Editing an antibody Fv against the heme-degrading monooxygenase HmoB

Target, HmoB: MFVTMNRIPVNPEYAALFEQNFRERARLVDRMPGFIRNLVLRPQKPDQPYVVMTFWESEQHFKNWVESPEFKQGHARSGTLPREVFTGHSSLETFEVFTDSAALEATTS

Starting Fv: VH: QVQLVQSGAEVKKPGASVKVSCKAFGYTFTDYSMHWVRQAPGQGLEWVGWIIPSNGQTNYAQKFQGRVTMTRDTSISTAYMELSRLRSDDTAVYYCARRDYYKGALDIWGQGTMVTVSS VL: DIQMTQSPSSVSASVGDRVTIACRASESIRTFLNWYQQRPGKAPQLLIYAASTLHSGVPSRFSGSGSGTDFTLTINSLQPEDFATYYCQQVISLSRTFGGGTKLEIK

Structure prediction before any mutation:
């Protein structure tokens, strides 16, 4: 399992507009092969970033999404927010899941 | 109990300045923005500006640029609005109002401060 | 700045009546519209946010609708305490523009 976290610094005076933009987005990523789920996390303090957290079966599935027409289409729509919504550049982080408490441990040995 | 308590009425001459205070009770002051809204006698509501108490960032209505300064003191949970070079048409009730960032709405209002500018 | 136009500027109605107040934006504000009630001599109070969501404690006789540029506030069975002035406010831009208000008088 492969996880991405895109940290998006948002001006809290624009928080409602930012959140509504996500509610109205076409969910093109949901149809991609290897997509598991997407969470958009609201910060508990107004000076912390939002996090778009996406779960994939593998890193290759994520790379296929980034190169897809669906990804490019989604990016064109997100460019409609005023740049004043953001207090800085977003930061993408990627992770391999090394343990998952919810997974059924299949005995492989 | 959540409330905003404003300083008392002020009478000023044209050209003077006024500073209105707004003290927050019953909530974490730095978790919400503070907006200032004024209302001239018999008139509608007019947005003056906002301050983000956690970092001090401000935004002012164009009409007030250069005449208004909004500040805060987080140690006493208090916001301030100072309006300079007062004119008779600045006569109004000045409200502070807390904005919930996620509702995008002014959900708690102060009682208002009457500022009268007369020669 | 986004201009907000309210209509009518005033209305008289009887207890039990249904009243509709309109608010129009000069450009699309999507659903970023709030409604406030101001009783005489009092500070405004939040009624509705996000065009149609009732604020906590607001009676169900109030409702809001609309998106884009055209919005309405409806009071379905007027009560004596609904005598007030009602303001819409756009909150899509940082300038937070208010409408001119609608004064509701109970006959």
């Amino acid at each position: 399992m492969f996880v991405t976290m895109n940290r998006i610094p948002v001006n809290p005076e624009y928080a409602a507009l930012f959140e509504q933009n996500f509610r109205e987005r076409a969910r093109l990523v949901d149809r991609m092969p290897g997509f598991i789920r997407n969470l958009v996390l609201r910060p508990q303090k107004p000076d912390q970033p939002y996090v778009v957290m996406t779960f994939w079966e593998s890193e290759q599935h994520f790379k296929n999404w980034v190169e897809s027409p669906e990804f490019k289409q989604g990016h064109a729509r997100s460019g409609t927010l005023p740049r004043e919504v953001f207090t800085g550049h977003s930061s993408l982080e990627t992770f391999e899941v090394f343990t998952d408490s919810a997974a059924l441990e299949a005995t492989t040995s | 109990q959540v409330q905003l308590v404003q300083s008392g009425a002020e009478v000023k001459k044209p050209g003077a300045s006024v500073k209105v205070s707004c003290k927050a009770f019953g909530y974490t002051f730095t978790d919400y923005s503070m907006h200032w809204v004024r209302q001239a006698p018999g008139q509608g509501l007019e947005w003056v500006g906002w301050i983000i108490p956690s970092n001090g960032q401000t935004n002012y209505a164009q009409k007030f640029q250069g005449r208004v300064t909004m500040t805060r003191d987080t140690s006493i949970s208090t916001a301030y609005m100072e309006l300079s070079r007062l004119r008779s048409d600045d006569t109004a009730v000045y409200y502070c109002a807390r904005r919930d960032y996620y509702k995008g709405a002014l959900d708690i209002w102060g009682q208002g401060t009457m500022v009268t500018v007369s020669s | 700045d986004i201009q907000m136009t309210q209509s009518p500027s005033s209305v008289s109605a009887s207890v039990g009546d249904r009243v509709t107040i309109a608010c129009r934006a000069s450009e699309s504000i999507r659903t970023f519209l709030n409604w406030y009630q101001q009783r005489p001599g009092k500070a405004p109070q939040l009624l509705i946010y996000a065009a149609s969501t009732l604020h906590s404690g607001v009676p169900s006789r109030f409702s809001g609708s609309g998106s884009g540029t055209d919005f309405t506030l409806t009071i379905n069975s007027l009560q004596p305490e609904d005598f007030a002035t009602y303001y819409c406010q756009q909150v899509i831009s940082l300038s937070r523009t208010f409408g001119g208000g609608t004064k509701l008088e109970i006959k």

The site comprised an HmoB loop from Asn11 to Tyr14, the following helix from Ala15 to Glu24, and a second loop from Arg42 to Asp47, with Tyr50 and Glu84 nearby. Numbering runs sequentially along each chain. Antibody residues are marked heavy-chain or light-chain, and unmarked residues belong to HmoB. All structures and outcomes here were computed predictions, with nothing measured.

1. The first design combined heavy-chain Asp31Phe, Tyr102Arg and Gly104Pro. The CDR-H1 aspartate had formed a salt bridge with Lys45, while in CDR-H3 the tyrosine had rested against Ala15 and Arg42 and the glycine had no steady contact. It ranked far worse than the start, which remained the running best. No reliable pose emerged, and no single edit could be blamed.

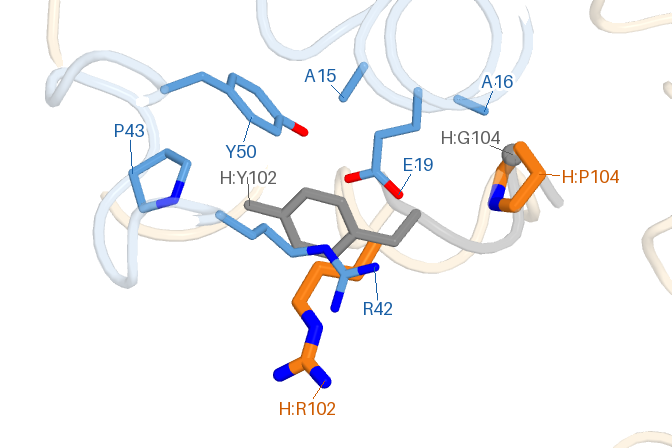
Heavy-chain Tyr102Arg and Gly104Pro near Ala15, Ala16 and Arg42, with old side chains gray, new ones orange and target residues blue. In every panel, a dashed line is a polar contact in that particular model; the text counts only contacts that most of the models share.

2. Heavy-chain Trp50Arg replaced a CDR-H2 ring that lay against Glu13. The design underperformed badly in silico and could not be placed with confidence. Arginine beside glutamate looks attractive, but two antibody arginines already engaged Glu13, so a third probably crowded in excess charge while sacrificing a broad packing surface.

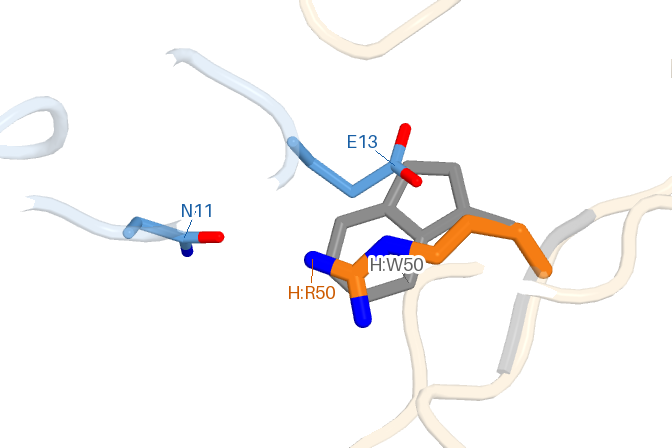
Heavy-chain Trp50Arg, overlaid on the earlier pose, with Asn11 and Glu13.

3. Heavy-chain Ile52Leu and Tyr102Ile came with light-chain Arg30Tyr. The isoleucine had touched Pro12 and Glu13, the tyrosine had touched Ala15 and Arg42, and the arginine had paired with Glu24. Predicted affinity fell sharply. With three contact points altered and no dependable pose, the cause stayed unresolved.

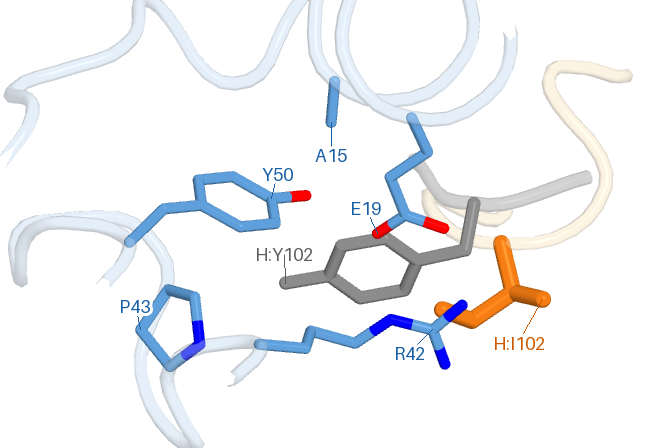
Heavy-chain Tyr102Ile, overlaid on the earlier pose, with Ala15, Glu19 and Arg42.

4. Light-chain Leu94Met changed a CDR-L3 residue that sat against Glu13 and Tyr14. It ranked better and became the running best. Methionine kept Tyr14 and reached Glu84, while heavy-chain Gln57 gained a hydrogen bond to Asn11. The longer, more flexible side chain may have fitted better in this background.

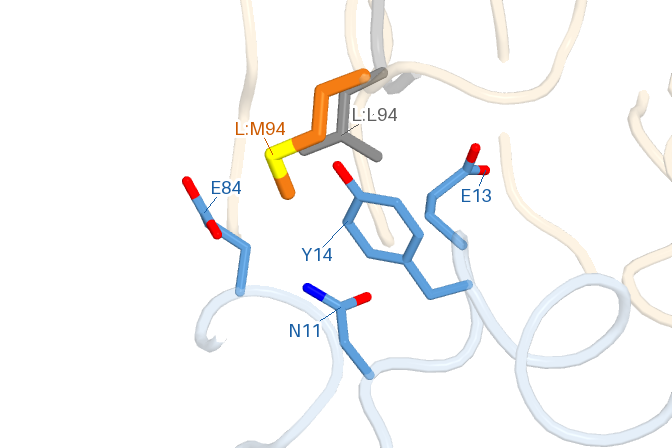
Light-chain Leu94Met with Glu13, Tyr14 and Glu84.

5. In CDR-L1, light-chain Phe32Leu removed a ring covering Ala16, Leu17 and Gln20 on the helix. The ranking hardly moved, and the edit was not kept. Leucine still covered Ala16 and Leu17, light-chain Arg30 picked up Leu17 and Gln20, and heavy-chain Tyr102 gained a hydrogen bond to the Pro43 backbone. A smaller hydrophobic residue apparently sufficed.

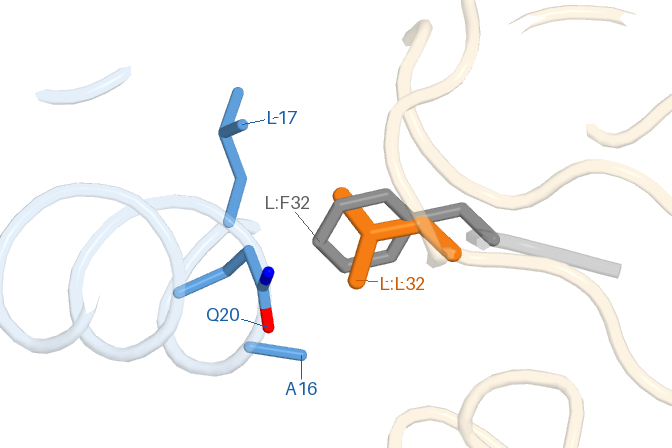
Light-chain Phe32Leu with Ala16, Leu17 and Gln20.

6. Heavy-chain Ile52Lys put a charge in CDR-H2 where isoleucine had met Pro12 and Glu13. This was predicted to destabilize the complex severely, and no trustworthy pose was found. Lysine probably could not reproduce the compact, branched packing against the loop, despite the nearby acid.

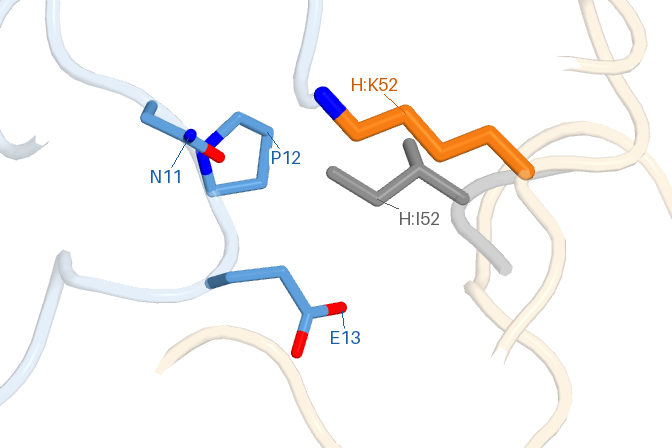
Heavy-chain Ile52Lys with Asn11, Pro12 and Glu13.

7. Light-chain Phe32Glu exchanged the ring over Ala16, Leu17 and Gln20 for an acid. The design ranked far below the running best and lacked a convincing pose. Since leucine had been tolerated, the likely problem was the cost of stripping water from a carboxylate against a nonpolar patch.

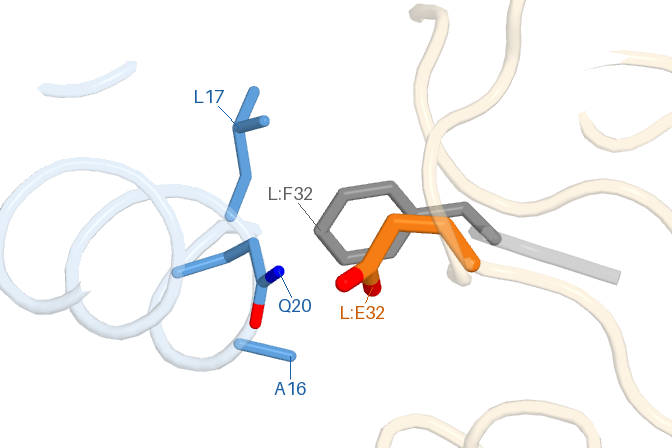
Light-chain Phe32Glu with Ala16, Leu17 and Gln20.

8. Heavy-chain Thr28Asp altered a CDR-H1 residue that only grazed Lys45. Predicted affinity held level, so threonine stayed. The aspartate did form a salt bridge with Lys45, but that lysine already had heavy-chain Asp31 as a partner, and ion pairs at an interface edge often add little.

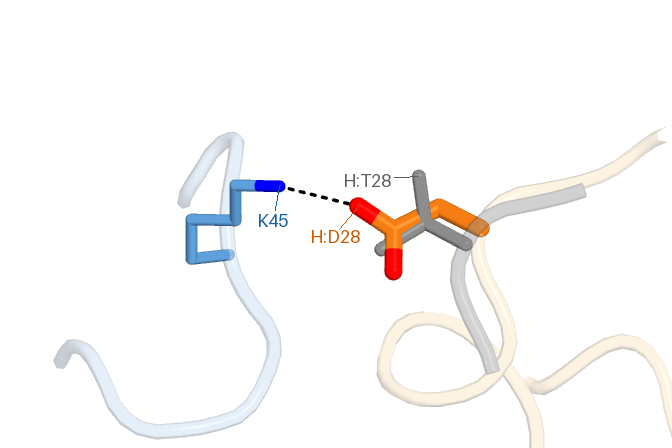
Heavy-chain Thr28Asp with Lys45.

9. Heavy-chain Arg99Phe replaced a CDR-H3 arginine that engaged Glu13 through a salt bridge, packing and a hydrogen bond to its backbone. The design outperformed the running best in silico and took its place. Phenylalanine retained only the packing, and heavy-chain His35 now also pressed against Glu13. Light-chain Arg96 already supplied the same polar interactions, so trading a second positive charge for a ring may have relieved repulsion and tightened the pocket.

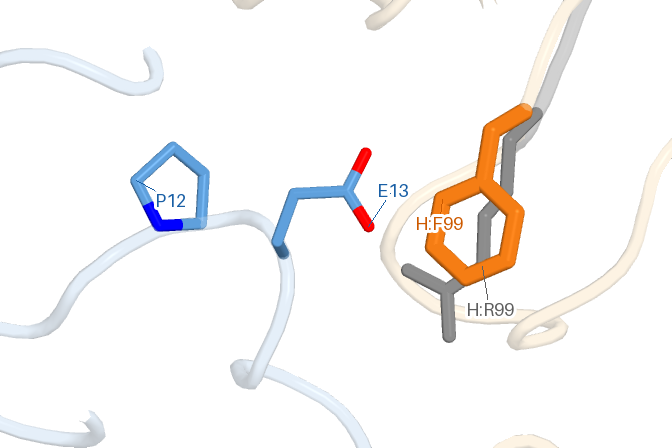
Heavy-chain Arg99Phe with Pro12 and Glu13.

10. Light-chain Ile29Val shortened a CDR-L1 residue with no lasting contact to HmoB. It ranked about the same and was left behind. Valine made no steady contact either, which probably explained the indifference.

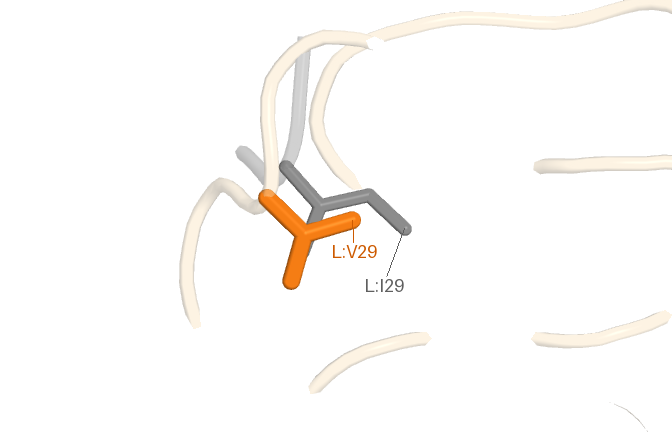
Light-chain Ile29Val, with no target residue near enough to draw.

11. Heavy-chain Pro53Leu, Gln57Lys and Gly104Pro were made together. In CDR-H2, the proline had no regular target contact and the glutamine had hydrogen-bonded to Asn11, while the CDR-H3 glycine just brushed Ala16. Predicted affinity rose, and all three edits entered the running best. The new proline sat against Ala16, whereas the leucine and lysine had no steady partners. Heavy-chain Ser54 and Asn55 both gained hydrogen bonds to Asp47, with the asparagine also packing against it. CDR-H2 may have shifted toward Asp47, although no edit could be credited alone. Heavy-chain Gly104Pro had also appeared in design 1, so a poor combination did not rule out its members.

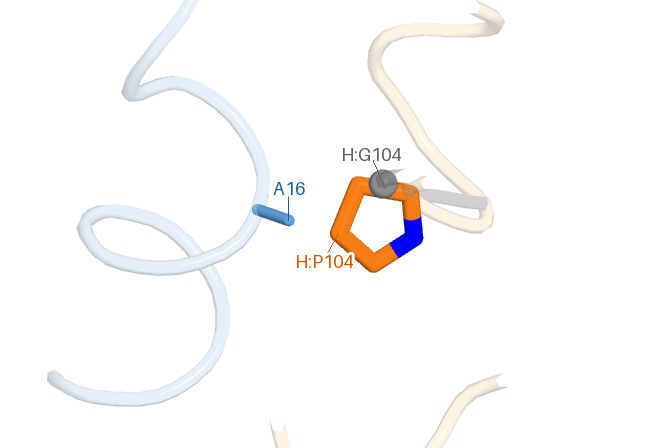
Heavy-chain Gly104Pro with Ala16.

12. Heavy-chain Ser33Arg and Tyr101Leu accompanied light-chain Ile92Lys. The serine had hydrogen-bonded to Glu13, the tyrosine had spanned Pro12, Glu13 and Pro46, and the isoleucine had touched Leu17. The combination ranked far worse and gave no reliable pose. Crowding around Glu13, lost aromatic surface and a charge beside Leu17 were all plausible causes.

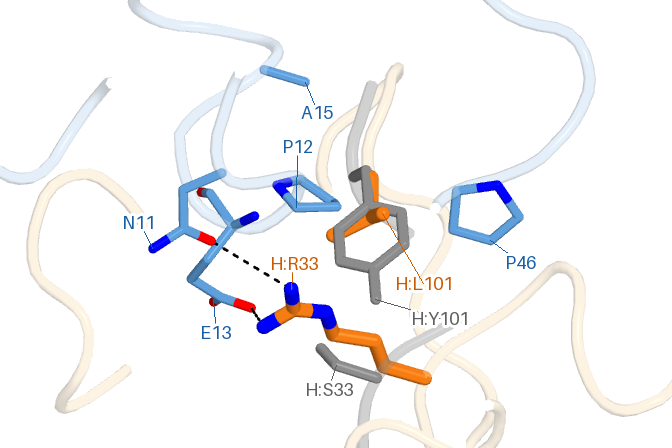
Heavy-chain Tyr101Leu and Ser33Arg with Pro12, Glu13 and Pro46.

13. Light-chain Met94Leu reversed the earlier edit, removing a methionine that contacted Tyr14 and Glu84 and hydrogen-bonded to Tyr14 through its own backbone. Predicted affinity was essentially unchanged, and methionine was retained. Leucine returned to Glu13 and Tyr14, while packing was lost between heavy-chain His35 and Glu13 and between heavy-chain Asn55 and Asp47. Methionine's earlier advantage seemed to depend on the surrounding sequence, for reasons the contacts did not reveal.

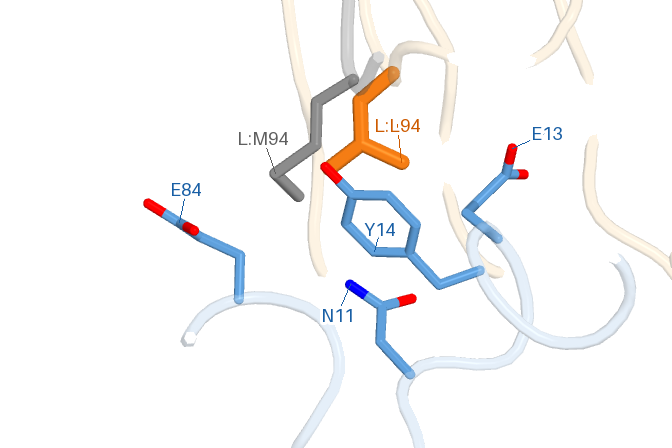
Light-chain Met94Leu with Glu13, Tyr14 and Glu84.

14. Heavy-chain Ile52His substituted a polar ring for the side chain lying against Pro12 and Glu13. It underperformed by a wide margin in silico. Histidine kept only Pro12, and heavy-chain His35 and Asn55 lost their packing against Glu13 and Asp47, respectively. A new hydrogen bond from light-chain Arg30 to Asn21 did not compensate. As with lysine, the result suggested a need for a snug aliphatic residue.

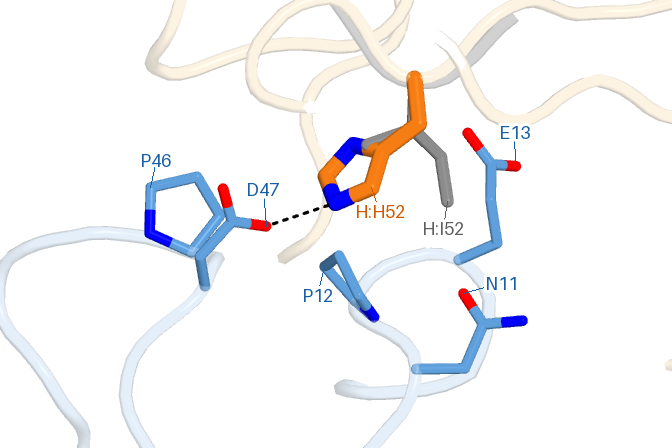
Heavy-chain Ile52His with Pro12, Glu13 and Asp47.

15. Heavy-chain Asn55Lys changed the CDR-H2 residue that both touched and hydrogen-bonded to Asp47. The design tied roughly with the running best in the ranking and was not adopted. Lysine stayed against Asp47 without forming a salt bridge, so general charge attraction may have offset the lost hydrogen bond.

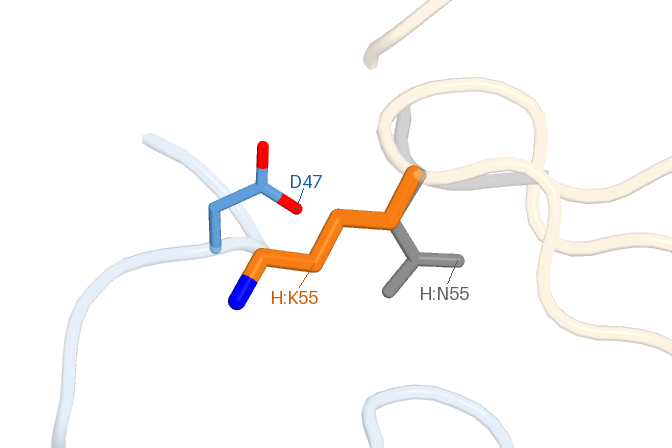
Heavy-chain Asn55Lys with Asp47.

16. Heavy-chain Pro104Met replaced the proline resting on Ala16. The edit was predicted to destabilize the complex and was dropped. Methionine still reached Ala16, but heavy-chain Asn55 lost its hold on Asp47. Proline's rigidity may have helped set the wider binding geometry.

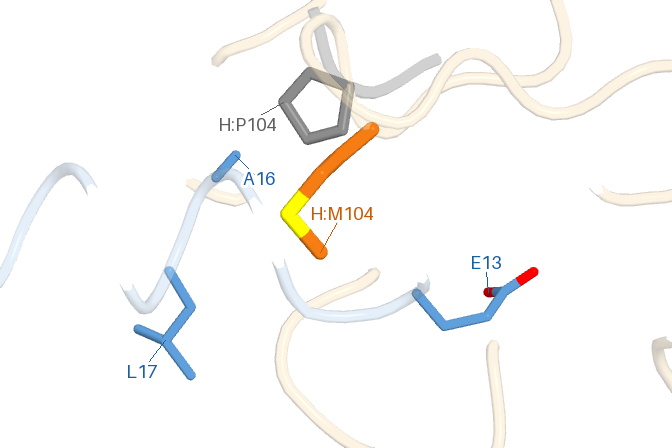
Heavy-chain Pro104Met with Glu13, Ala16 and Leu17.

17. Heavy-chain Asp31Glu lengthened the acid paired with Lys45. Predicted affinity stayed about level, and aspartate remained. Glutamate lost the salt bridge and only skimmed Pro46, suggesting, as design 8 had, that pairing with Lys45 contributed little.

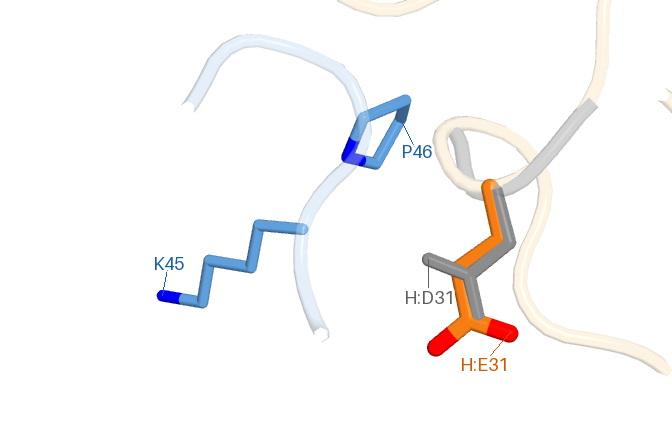
Heavy-chain Asp31Glu with Lys45 and Pro46.

18. Heavy-chain Asp31Asn, Ile52Glu and Tyr101Ile changed the partner of Lys45 and two residues covering Pro12 and Glu13, the tyrosine also reaching Pro46. This design ranked far worse, with no credible pose. An acid beside Glu13 and the loss of the ring were likely liabilities, though neither was tested alone.

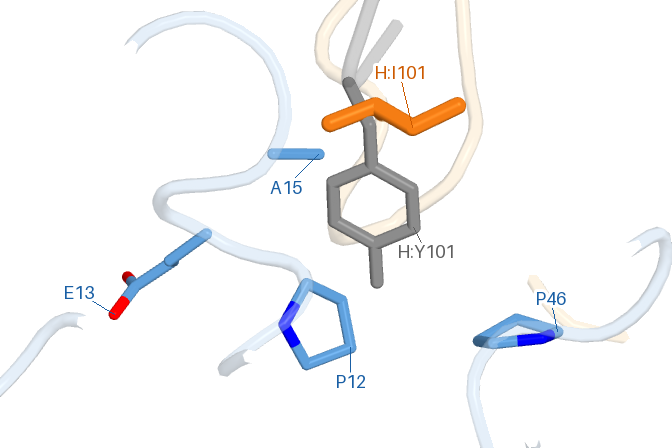
Heavy-chain Tyr101Ile with Pro12, Glu13, Ala15 and Pro46.

The overall best was design 11, carrying light-chain Leu94Met and heavy-chain Pro53Leu, Gln57Lys, Arg99Phe and Gly104Pro. It ranked far better than the start, and its interface was predicted with confidence.

Final Fv: VH: QVQLVQSGAEVKKPGASVKVSCKAFGYTFTDYSMHWVRQAPGQGLEWVGWIILSNGKTNYAQKFQGRVTMTRDTSISTAYMELSRLRSDDTAVYYCARFDYYKPALDIWGQGTMVTVSS VL: DIQMTQSPSSVSASVGDRVTIACRASESIRTFLNWYQQRPGKAPQLLIYAASTLHSGVPSRFSGSGSGTDFTLTINSLQPEDFATYYCQQVISMSRTFGGGTKLEIK

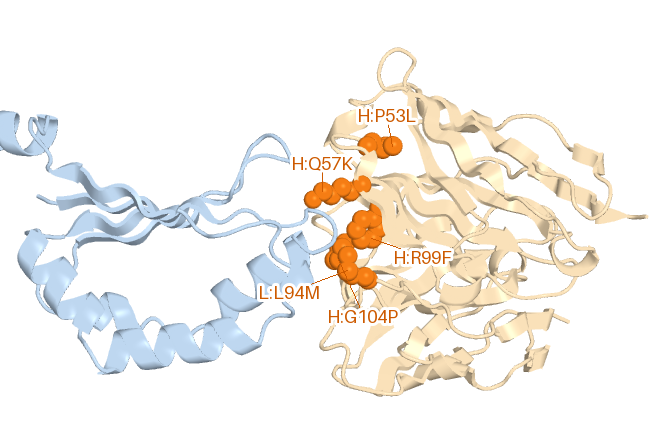
The final complex, with HmoB pale blue, the antibody pale orange and side chains that differ from the start as orange spheres.

Taken together, the predictions favored a binder that enclosed Glu13. Heavy-chain Ser33 and His35 supplied hydrogen bonds and light-chain Arg96 a salt bridge, while heavy-chain Trp50, Ile52, Phe99 and Tyr101 formed aromatic and aliphatic walls. Along the helix, the favored arrangement covered Ala16 and Leu17 with nonpolar residues: phenylalanine or leucine at light-chain 32, isoleucine at light-chain 92, and proline in preference to methionine at heavy-chain 104. Either methionine or leucine at light-chain 94 ultimately served against Tyr14.

The best model also set heavy-chain Tyr102 against Ala15 and Arg42, heavy-chain Ser54 and Asn55 against Asp47, and light-chain Arg30 against Glu24, though their separate value was not established. Extra charges near Lys45 or Asp47 brought no predicted gain. The predictions argued against arginine at heavy-chain 50 or 99, lysine or histidine at heavy-chain 52, and an acid at light-chain 32. Even around a glutamate, they preferred close packing to more positive charge once its polar needs were met.